User: The target is the bacterial nucleotidyl transferase AbiEii toxin, of a type IV toxin-antitoxin system.

Target sequence: MSKHTAPLPDWELVLSSAARLQRILPDAVLVGGTASAIHAEHRFSRDADHVLTDLRHRFDEVLAELESVAGWKTARVQRPVQILGSLDGIETGVRQLIRDEPLETAVVDYHGARITVPTEGEILRIKGVLILKRNATRDYLDFVALANHMGDENVANALQSFDRLYQQDNGESPLQQLQVQLGNALPYDLEETELSEYKNLDPRWHDWQAVKATCSRLATIIFDRVCDTDSDRHQVHELKVESTEKDLLDPDSDTPDSGPRL

Starting nanobody, numbered sequentially: QVQLVESGGGLVQAGGSLRLSCAASGSSSSIRSMGWYRQAPGKQREVVATSITFGILIYADSVKGRFTISRDNDKNTVDLQMNNLKPEDTADYYCRANYRVSGGPDEDYWGQGTQVTVSS

Here is the predicted structure of the unmutated complex.
Amino acid sequence: MSKHTAPLPDWELVLSSAARLQRILPDAVLVGGTASAIHAEHRFSRDADHVLTDLRHRFDEVLAELESVAGWKTARVQRPVQILGSLDGIETGVRQLIRDEPLETAVVDYHGARITVPTEGEILRIKGVLILKRNATRDYLDFVALANHMGDENVANALQSFDRLYQQDNGESPLQQLQVQLGNALPYDLEETELSEYKNLDPRWHDWQAVKATCSRLATIIFDRVCDTDSDRHQVHELKVESTEKDLLDPDSDTPDSGPRL
Amino acid sequence: QVQLVESGGGLVQAGGSLRLSCAASGSSSSIRSMGWYRQAPGKQREVVATSITFGILIYADSVKGRFTISRDNDKNTVDLQMNNLKPEDTADYYCRANYRVSGGPDEDYWGQGTQVTVSS
Repeated sequence: MSKHTAPLPDWELVLSSAARLQRILPDAVLVGGTASAIHAEHRFSRDADHVLTDLRHRFDEVLAELESVAGWKTARVQRPVQILGSLDGIETGVRQLIRDEPLETAVVDYHGARITVPTEGEILRIKGVLILKRNATRDYLDFVALANHMGDENVANALQSFDRLYQQDNGESPLQQLQVQLGNALPYDLEETELSEYKNLDPRWHDWQAVKATCSRLATIIFDRVCDTDSDRHQVHELKVESTEKDLLDPDSDTPDSGPRL
Repeated sequence: QVQLVESGGGLVQAGGSLRLSCAASGSSSSIRSMGWYRQAPGKQREVVATSITFGILIYADSVKGRFTISRDNDKNTVDLQMNNLKPEDTADYYCRANYRVSGGPDEDYWGQGTQVTVSS
């Protein structure tokens, strides 16, 4: 007996809008929930949020270009870092990438339309940062779905660069913080979240305990396979060593990075 | 029970073409994605191209415009057409199928690999 057939996701509208935006802004990268869903196929997201590396320097040029395009409607701007609007009825943000190193990218082809997105490993890292900085249920959903899709080896490989990319002012390891937080996942909005209401969410994630158990397993993977993996690269440069080399000095680097909110 | 069989590797001069093929046998109808990965000597394995549902194709940036993935859901096969090959494309190429499993983590199945060597 066949079950009720679920409606197909409205991928055509979202991907067509994203492809069109990227023809207008060739250097833009599609991010956020839609980029996560492309890789992990765990849910549908209707938004087509993008980042640019140089929006801060050419904000008015970008805004004028967008406003000259049929189907674009500006909703809000925050100079020089954010333009919010819609393209062809799809909510679209264009934001400044707030990270020194560009995103690692892949190319989506949808019926010949080409769309630049982050790689699955890069989105995993972005969601890891969002878990730390936002701690929203959807960040955990996207993280576990991506990790489940990637498999443990690829997850470990992707997280090798996490501390380098997201250095904190206090010098502490964000990867260590992520590992601890995944081990006891408590999103701020969990009690107000109905997981079954996410559009086309994979049924395995309708149960928070399944999400939490997966987070705990991933915390173990991070501890066993990634923790302190920078030891060989940093240590090859020590010369006449300060007496604290065994501390592997927390670099009190002042890199400010309110990375993308995505 | 799922087995993936790759074919089509070989030696080719730079600028040439090869077509890799992979067939899944013993499979269920729940294959979510099929794709190609590669691993060069001394490097980590990397994704080359993936075909997911709804006609969405994903390519590594290094192969865009040169490689084309195509999938036949009726035969559970995935092919990789590789054009304008470069010496840096030299690697073992592995087919991957990812299966959505009720009540558990996704399951991955991998082929044994097929060697592609691009001579200059």

All structures and binding effects here are inferred by computation, not observed.

What does Y59E do? The nanobody's Tyr59, in CDR2, packs on target Asp109 and shares a backbone hydrogen bond with target Val107.

Reply: Predicted binding is sharply reduced. Glu59 keeps the backbone bond, rests against Val107 and forms a salt bridge with target Arg114, but no longer packs on Asp109. Replacing a ring with a negative charge near that aspartate probably costs more than the bridge returns.

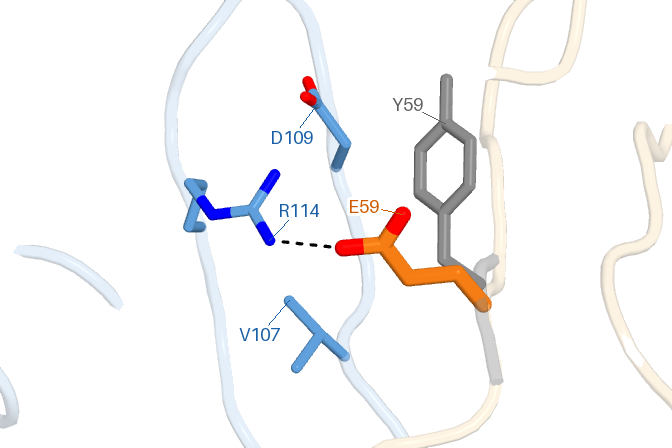
Y59E beside target Val107, Asp109 and Arg114, with the old side chain gray, the new one orange and target residues blue. These views use one predicted model apiece and draw its polar contacts as dashes; the text counts only contacts that most of the models share.

User: And L57P+G104P? Leu57 pairs backbone to backbone with target Asp109, and the backbone of CDR3's Gly104 bonds to target Arg204.

Reply: The calculation strongly disfavors this variant and finds no reliable pose. Proline lacks an amide hydrogen and restricts the backbone, so either mutation could disrupt these bonds.

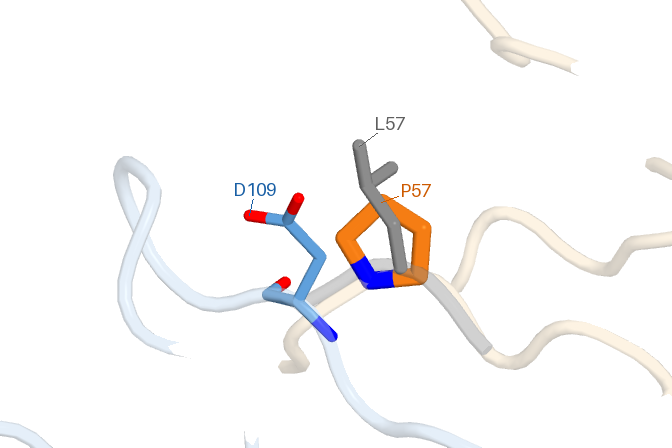
L57P near target Asp109, with the variant overlaid on the parent's pose.

User: What about G55Y+I58Y in CDR2? Gly55 grazes target Asp109, Tyr110 and His111, while Ile58 packs on target Ile38 and His39.

Reply: It underperforms badly in silico, and its placement is uncertain. Two large rings may crowd the site, or the loop may need glycine's flexibility.

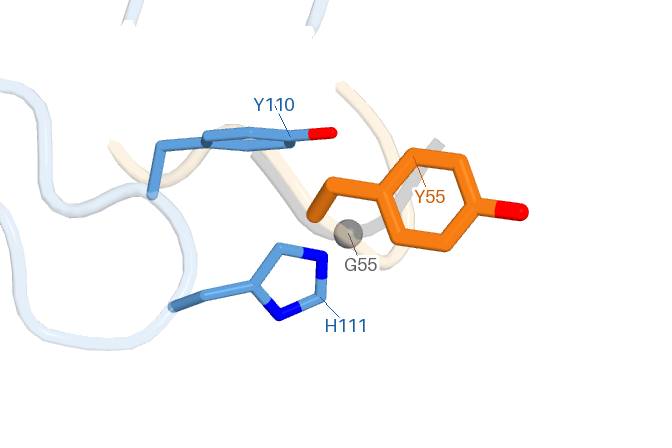
G55Y near target Tyr110 and His111, superimposed on the parent's pose.

User: How does L57M fare, at the residue paired with target Asp109?

Reply: Predicted binding is unchanged, so the parent stays. Met57 keeps the backbone bond, which plausibly matters more than the side chain, though the nanobody's Thr53 stops packing on target Glu41.

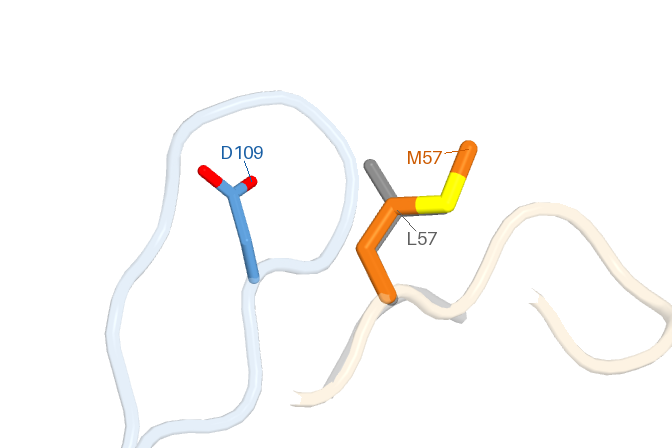
L57M beside target Asp109.

User: What happens with S28T+T53S? Ser28, in CDR1, has no stable target contact. Thr53 packs on target Glu41 and hydrogen-bonds to it through backbone and side chain.

Reply: This variant outperforms the parent in silico and replaces it. Ser53 keeps both bonds without the packing, Thr28 makes no lasting contact, and the nanobody's Asp106 gains packing on target Asn148 and His149. The smaller serine may let the nanobody settle differently, but neither mutation is tested alone.

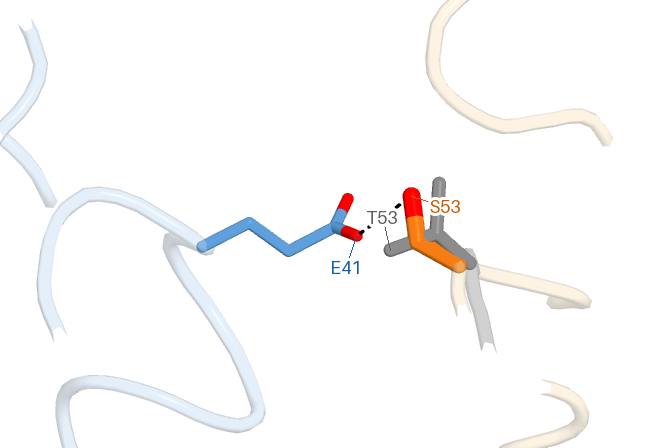
T53S beside target Glu41.

User: On that parent, what of L57I+N98L? Leu57 has its backbone bond to target Asp109, and CDR3's Asn98 just brushes target His149.

Reply: Predicted binding is reduced. Both positions keep those contacts, but the nanobody's Arg100 loses its bond to the target Glu41 backbone, and Asp106 loses its new packing. CDR3 may shift, though either mutation could be responsible.

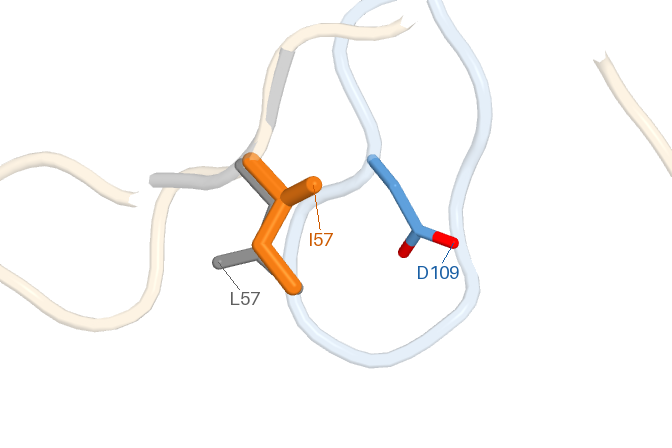
L57I beside target Asp109.

User: And F54Y? Phe54, in CDR2, lies against target Leu8 and Trp11.

Reply: The calculation has no preference. Tyr54 packs on the same pair, and its hydroxyl seems to add nothing.

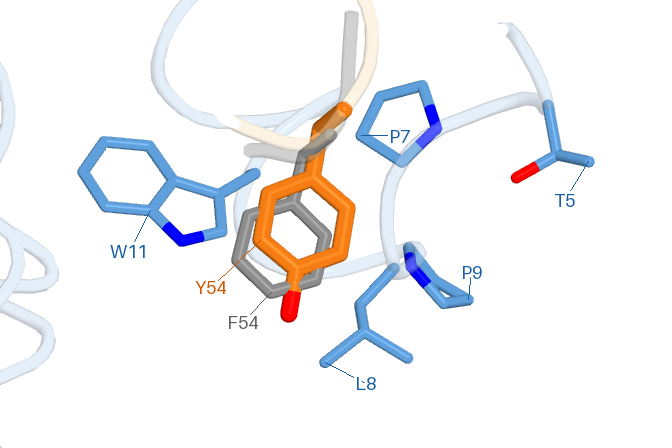
F54Y among target Pro7, Leu8, Pro9 and Trp11.

User: What about I52L, where CDR2's isoleucine packs on target Ile38 and Glu41?

Reply: It performs about like the parent in silico. Leu52 keeps Glu41, while both it and the nanobody's Ile58 stop packing on Ile38, suggesting that this contact is dispensable.

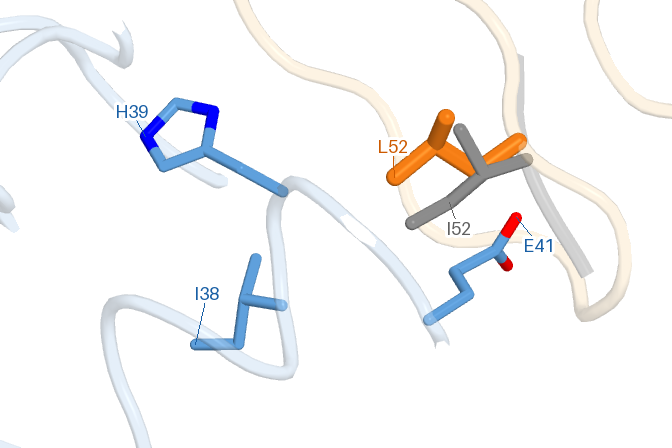
I52L near target Ile38, His39 and Glu41.

User: How does R32V+V101P do? Arg32, in CDR1, forms a salt bridge with target Glu41, and Val101's backbone bonds to target Arg204.

Reply: The pair is disfavored by the calculation. Pro101 keeps the bond, but Val32 hardly reaches Glu41. The lost charge pairing is a likely cause, although proline could also strain CDR3.

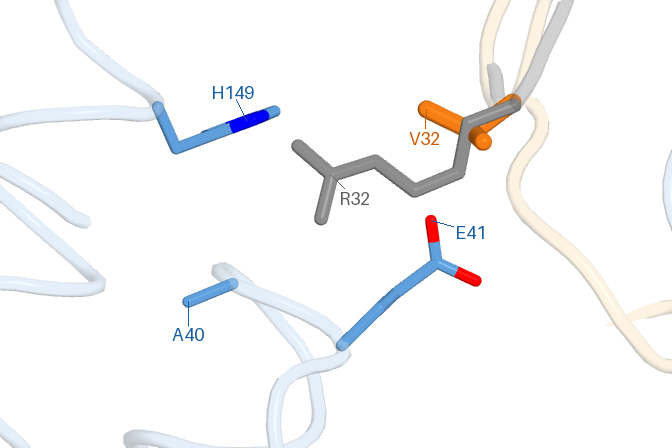
R32V near target Ala40, Glu41 and His149.

User: And S33Y+I52H? Ser33 lightly touches target His149, and Ile52 sits against target Ile38 and Glu41.

Reply: Predicted binding is essentially unchanged. Tyr33 packs on His149, while His52 bonds to the Ile38 backbone and packs on target His39. The nanobody's Asp106 loses its packing on target Asn148 and His149, so gains and losses may cancel.

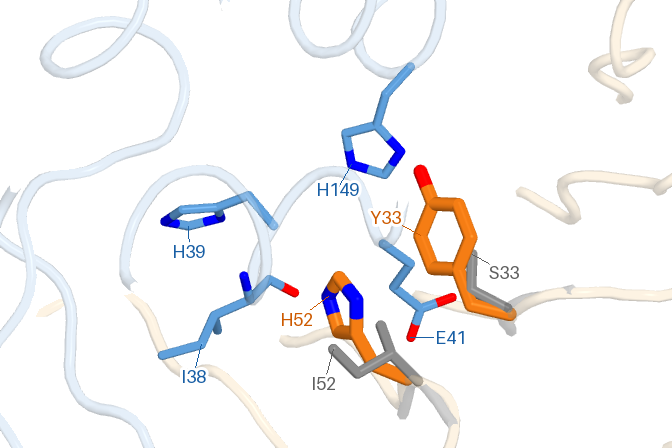
I52H and S33Y with target Ile38, His39, Glu41 and His149.

User: What does L57M do now that the parent carries S28T+T53S? Leu57 still pairs with target Asp109.

Reply: Again the calculation rates it level with the parent. The backbone bond persists, and methionine appears to serve as well as leucine.

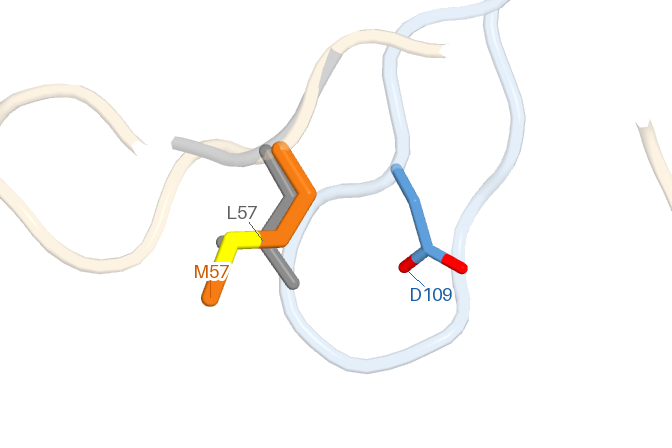
L57M and target Asp109.

User: What about P105W? Pro105, in CDR3, packs on target Arg217.

Reply: It underperforms in silico. Trp105 packs on target Trp205 instead, and the neighboring Asp106 loses its packing on target His149. The bulky ring may displace a loop that proline helps to shape.

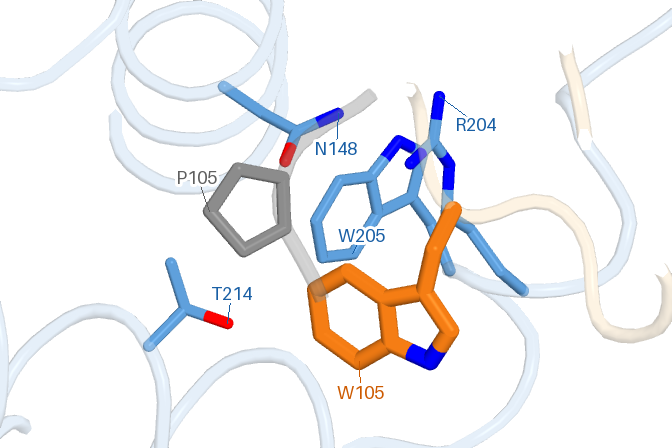
P105W near target Asn148, Arg204, Trp205 and Thr214, with the parent overlaid on the new pose.

User: And F54G, which removes the ring lying on target Leu8 and Trp11?

Reply: Predicted binding holds steady. Gly54 only skims target Tyr110 and His111. Since tyrosine is also neutral here, the aromatic packing apparently contributes little.

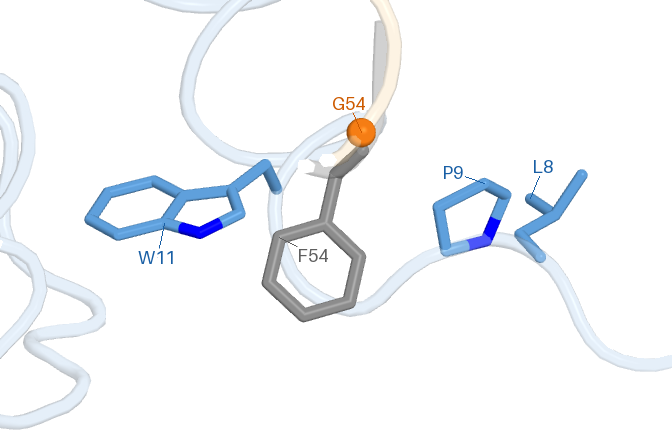
F54G near target Leu8, Pro9 and Trp11.

User: What happens with D106G? Asp106 forms a salt bridge with target Arg204, packs on target Asn148 and His149, and shares a backbone bond with Asn148.

Reply: The calculation disfavors it heavily. Gly106 retains only a backbone bond to Asn148, and the nanobody's Arg100 loses its bond to target Glu41. This single mutation suggests that the aspartate anchors CDR3 through charge and fit, though glycine's flexibility may add to the loss.

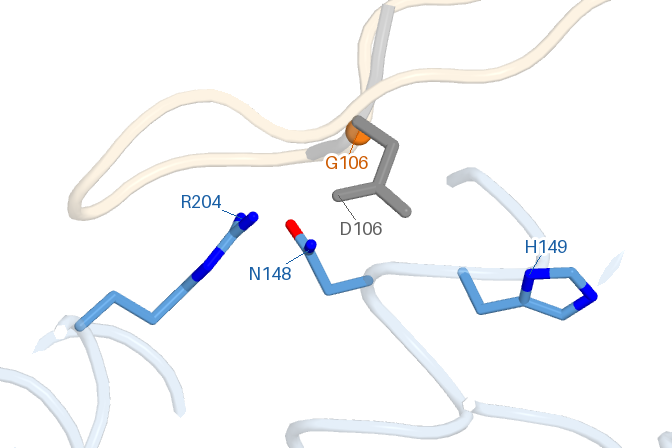
D106G beside target Asn148, His149 and Arg204.

User: How about V101F+P105T? Val101's backbone bonds to target Arg204, and Pro105 rests on target Arg217.

Reply: Predicted binding is reduced. Phe101 has no consistent contact, and Thr105 scarcely touches Arg204. The nanobody's Arg32 gains a bond to the target Glu41 backbone but approaches the like-charged Arg204, while Asp106 loses its packing and nears acidic target Asp202. CDR3 probably rearranges, through either mutation or both.

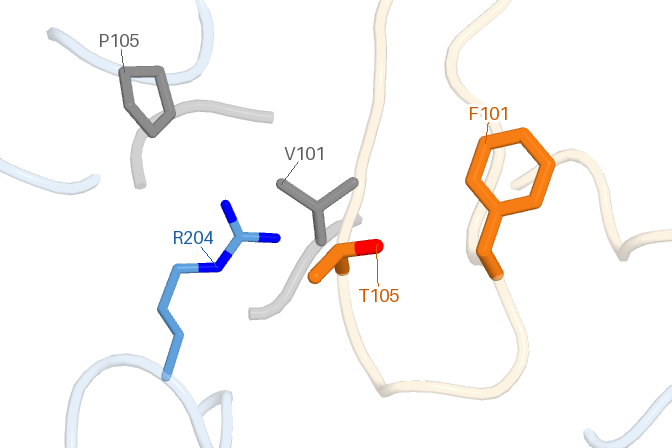
P105T and V101F near target Arg204, with the parent superimposed on the new pose.

User: And R100Y? Arg100 bonds to the target Glu41 backbone and forms a salt bridge with target Asp202, close to target Arg204.

Reply: The calculation favors it, and it becomes the parent. Tyr100 hydrogen-bonds to Asp202 and packs on both Asp202 and Arg204. A neutral ring likely suits this mixed-charge patch by keeping a polar contact without repelling Arg204.

Elsewhere, the nanobody's Ser33 and Arg96 gain bonds to target His149 and the Met150 backbone, respectively. These gains come despite Arg32 nearing Arg204, Ile58 losing its packing on target Ile38, and Asp106 losing its packing on His149.

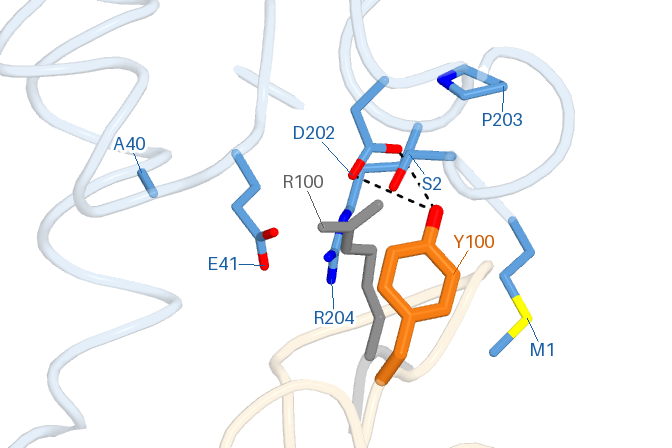
R100Y among target Glu41, Asp202, Pro203 and Arg204.

User: Which design is best overall, and what does this target want?

Reply: The best carries S28T+T53S+R100Y and outperforms the start in silico, with a confidently modelled interface.

Final sequence: QVQLVESGGGLVQAGGSLRLSCAASGSTSSIRSMGWYRQAPGKQREVVATSISFGILIYADSVKGRFTISRDNDKNTVDLQMNNLKPEDTADYYCRANYYVSGGPDEDYWGQGTQVTVSS

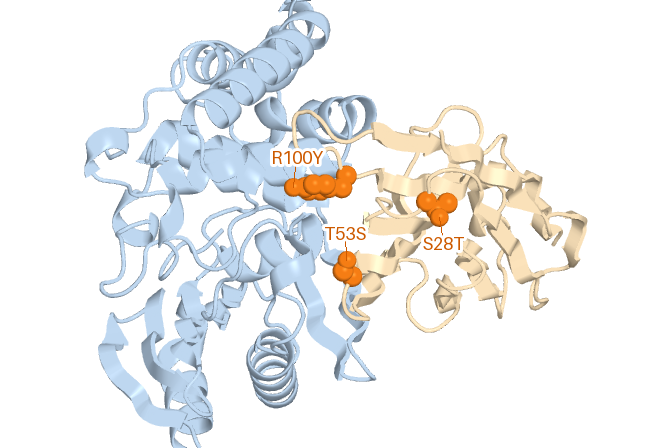
The final complex, with the target pale blue, the nanobody pale orange and side chains differing from the start as orange spheres.

The predictions favor a CDR2 whose backbone pairs with the target strand at Val107 and Asp109, with tyrosine over glutamate at nanobody position 59 and leucine or methionine at 57. A small hydroxyl side chain at 53 suits target Glu41. In CDR3, they favor a neutral aromatic at 100 against target Asp202 and Arg204, proline at 105 against Arg217, and aspartate at 106 to pair with Arg204 and fit against Asn148.

Nanobody positions 52 and 54 tolerate the substitutions tried. The predictions argue against removing Asp106 or adding bulk at 105. Less certainly, because these mutations come in pairs, they discourage prolines at 57 and 104, large rings at 55 and 58, and replacing Arg32 or Val101.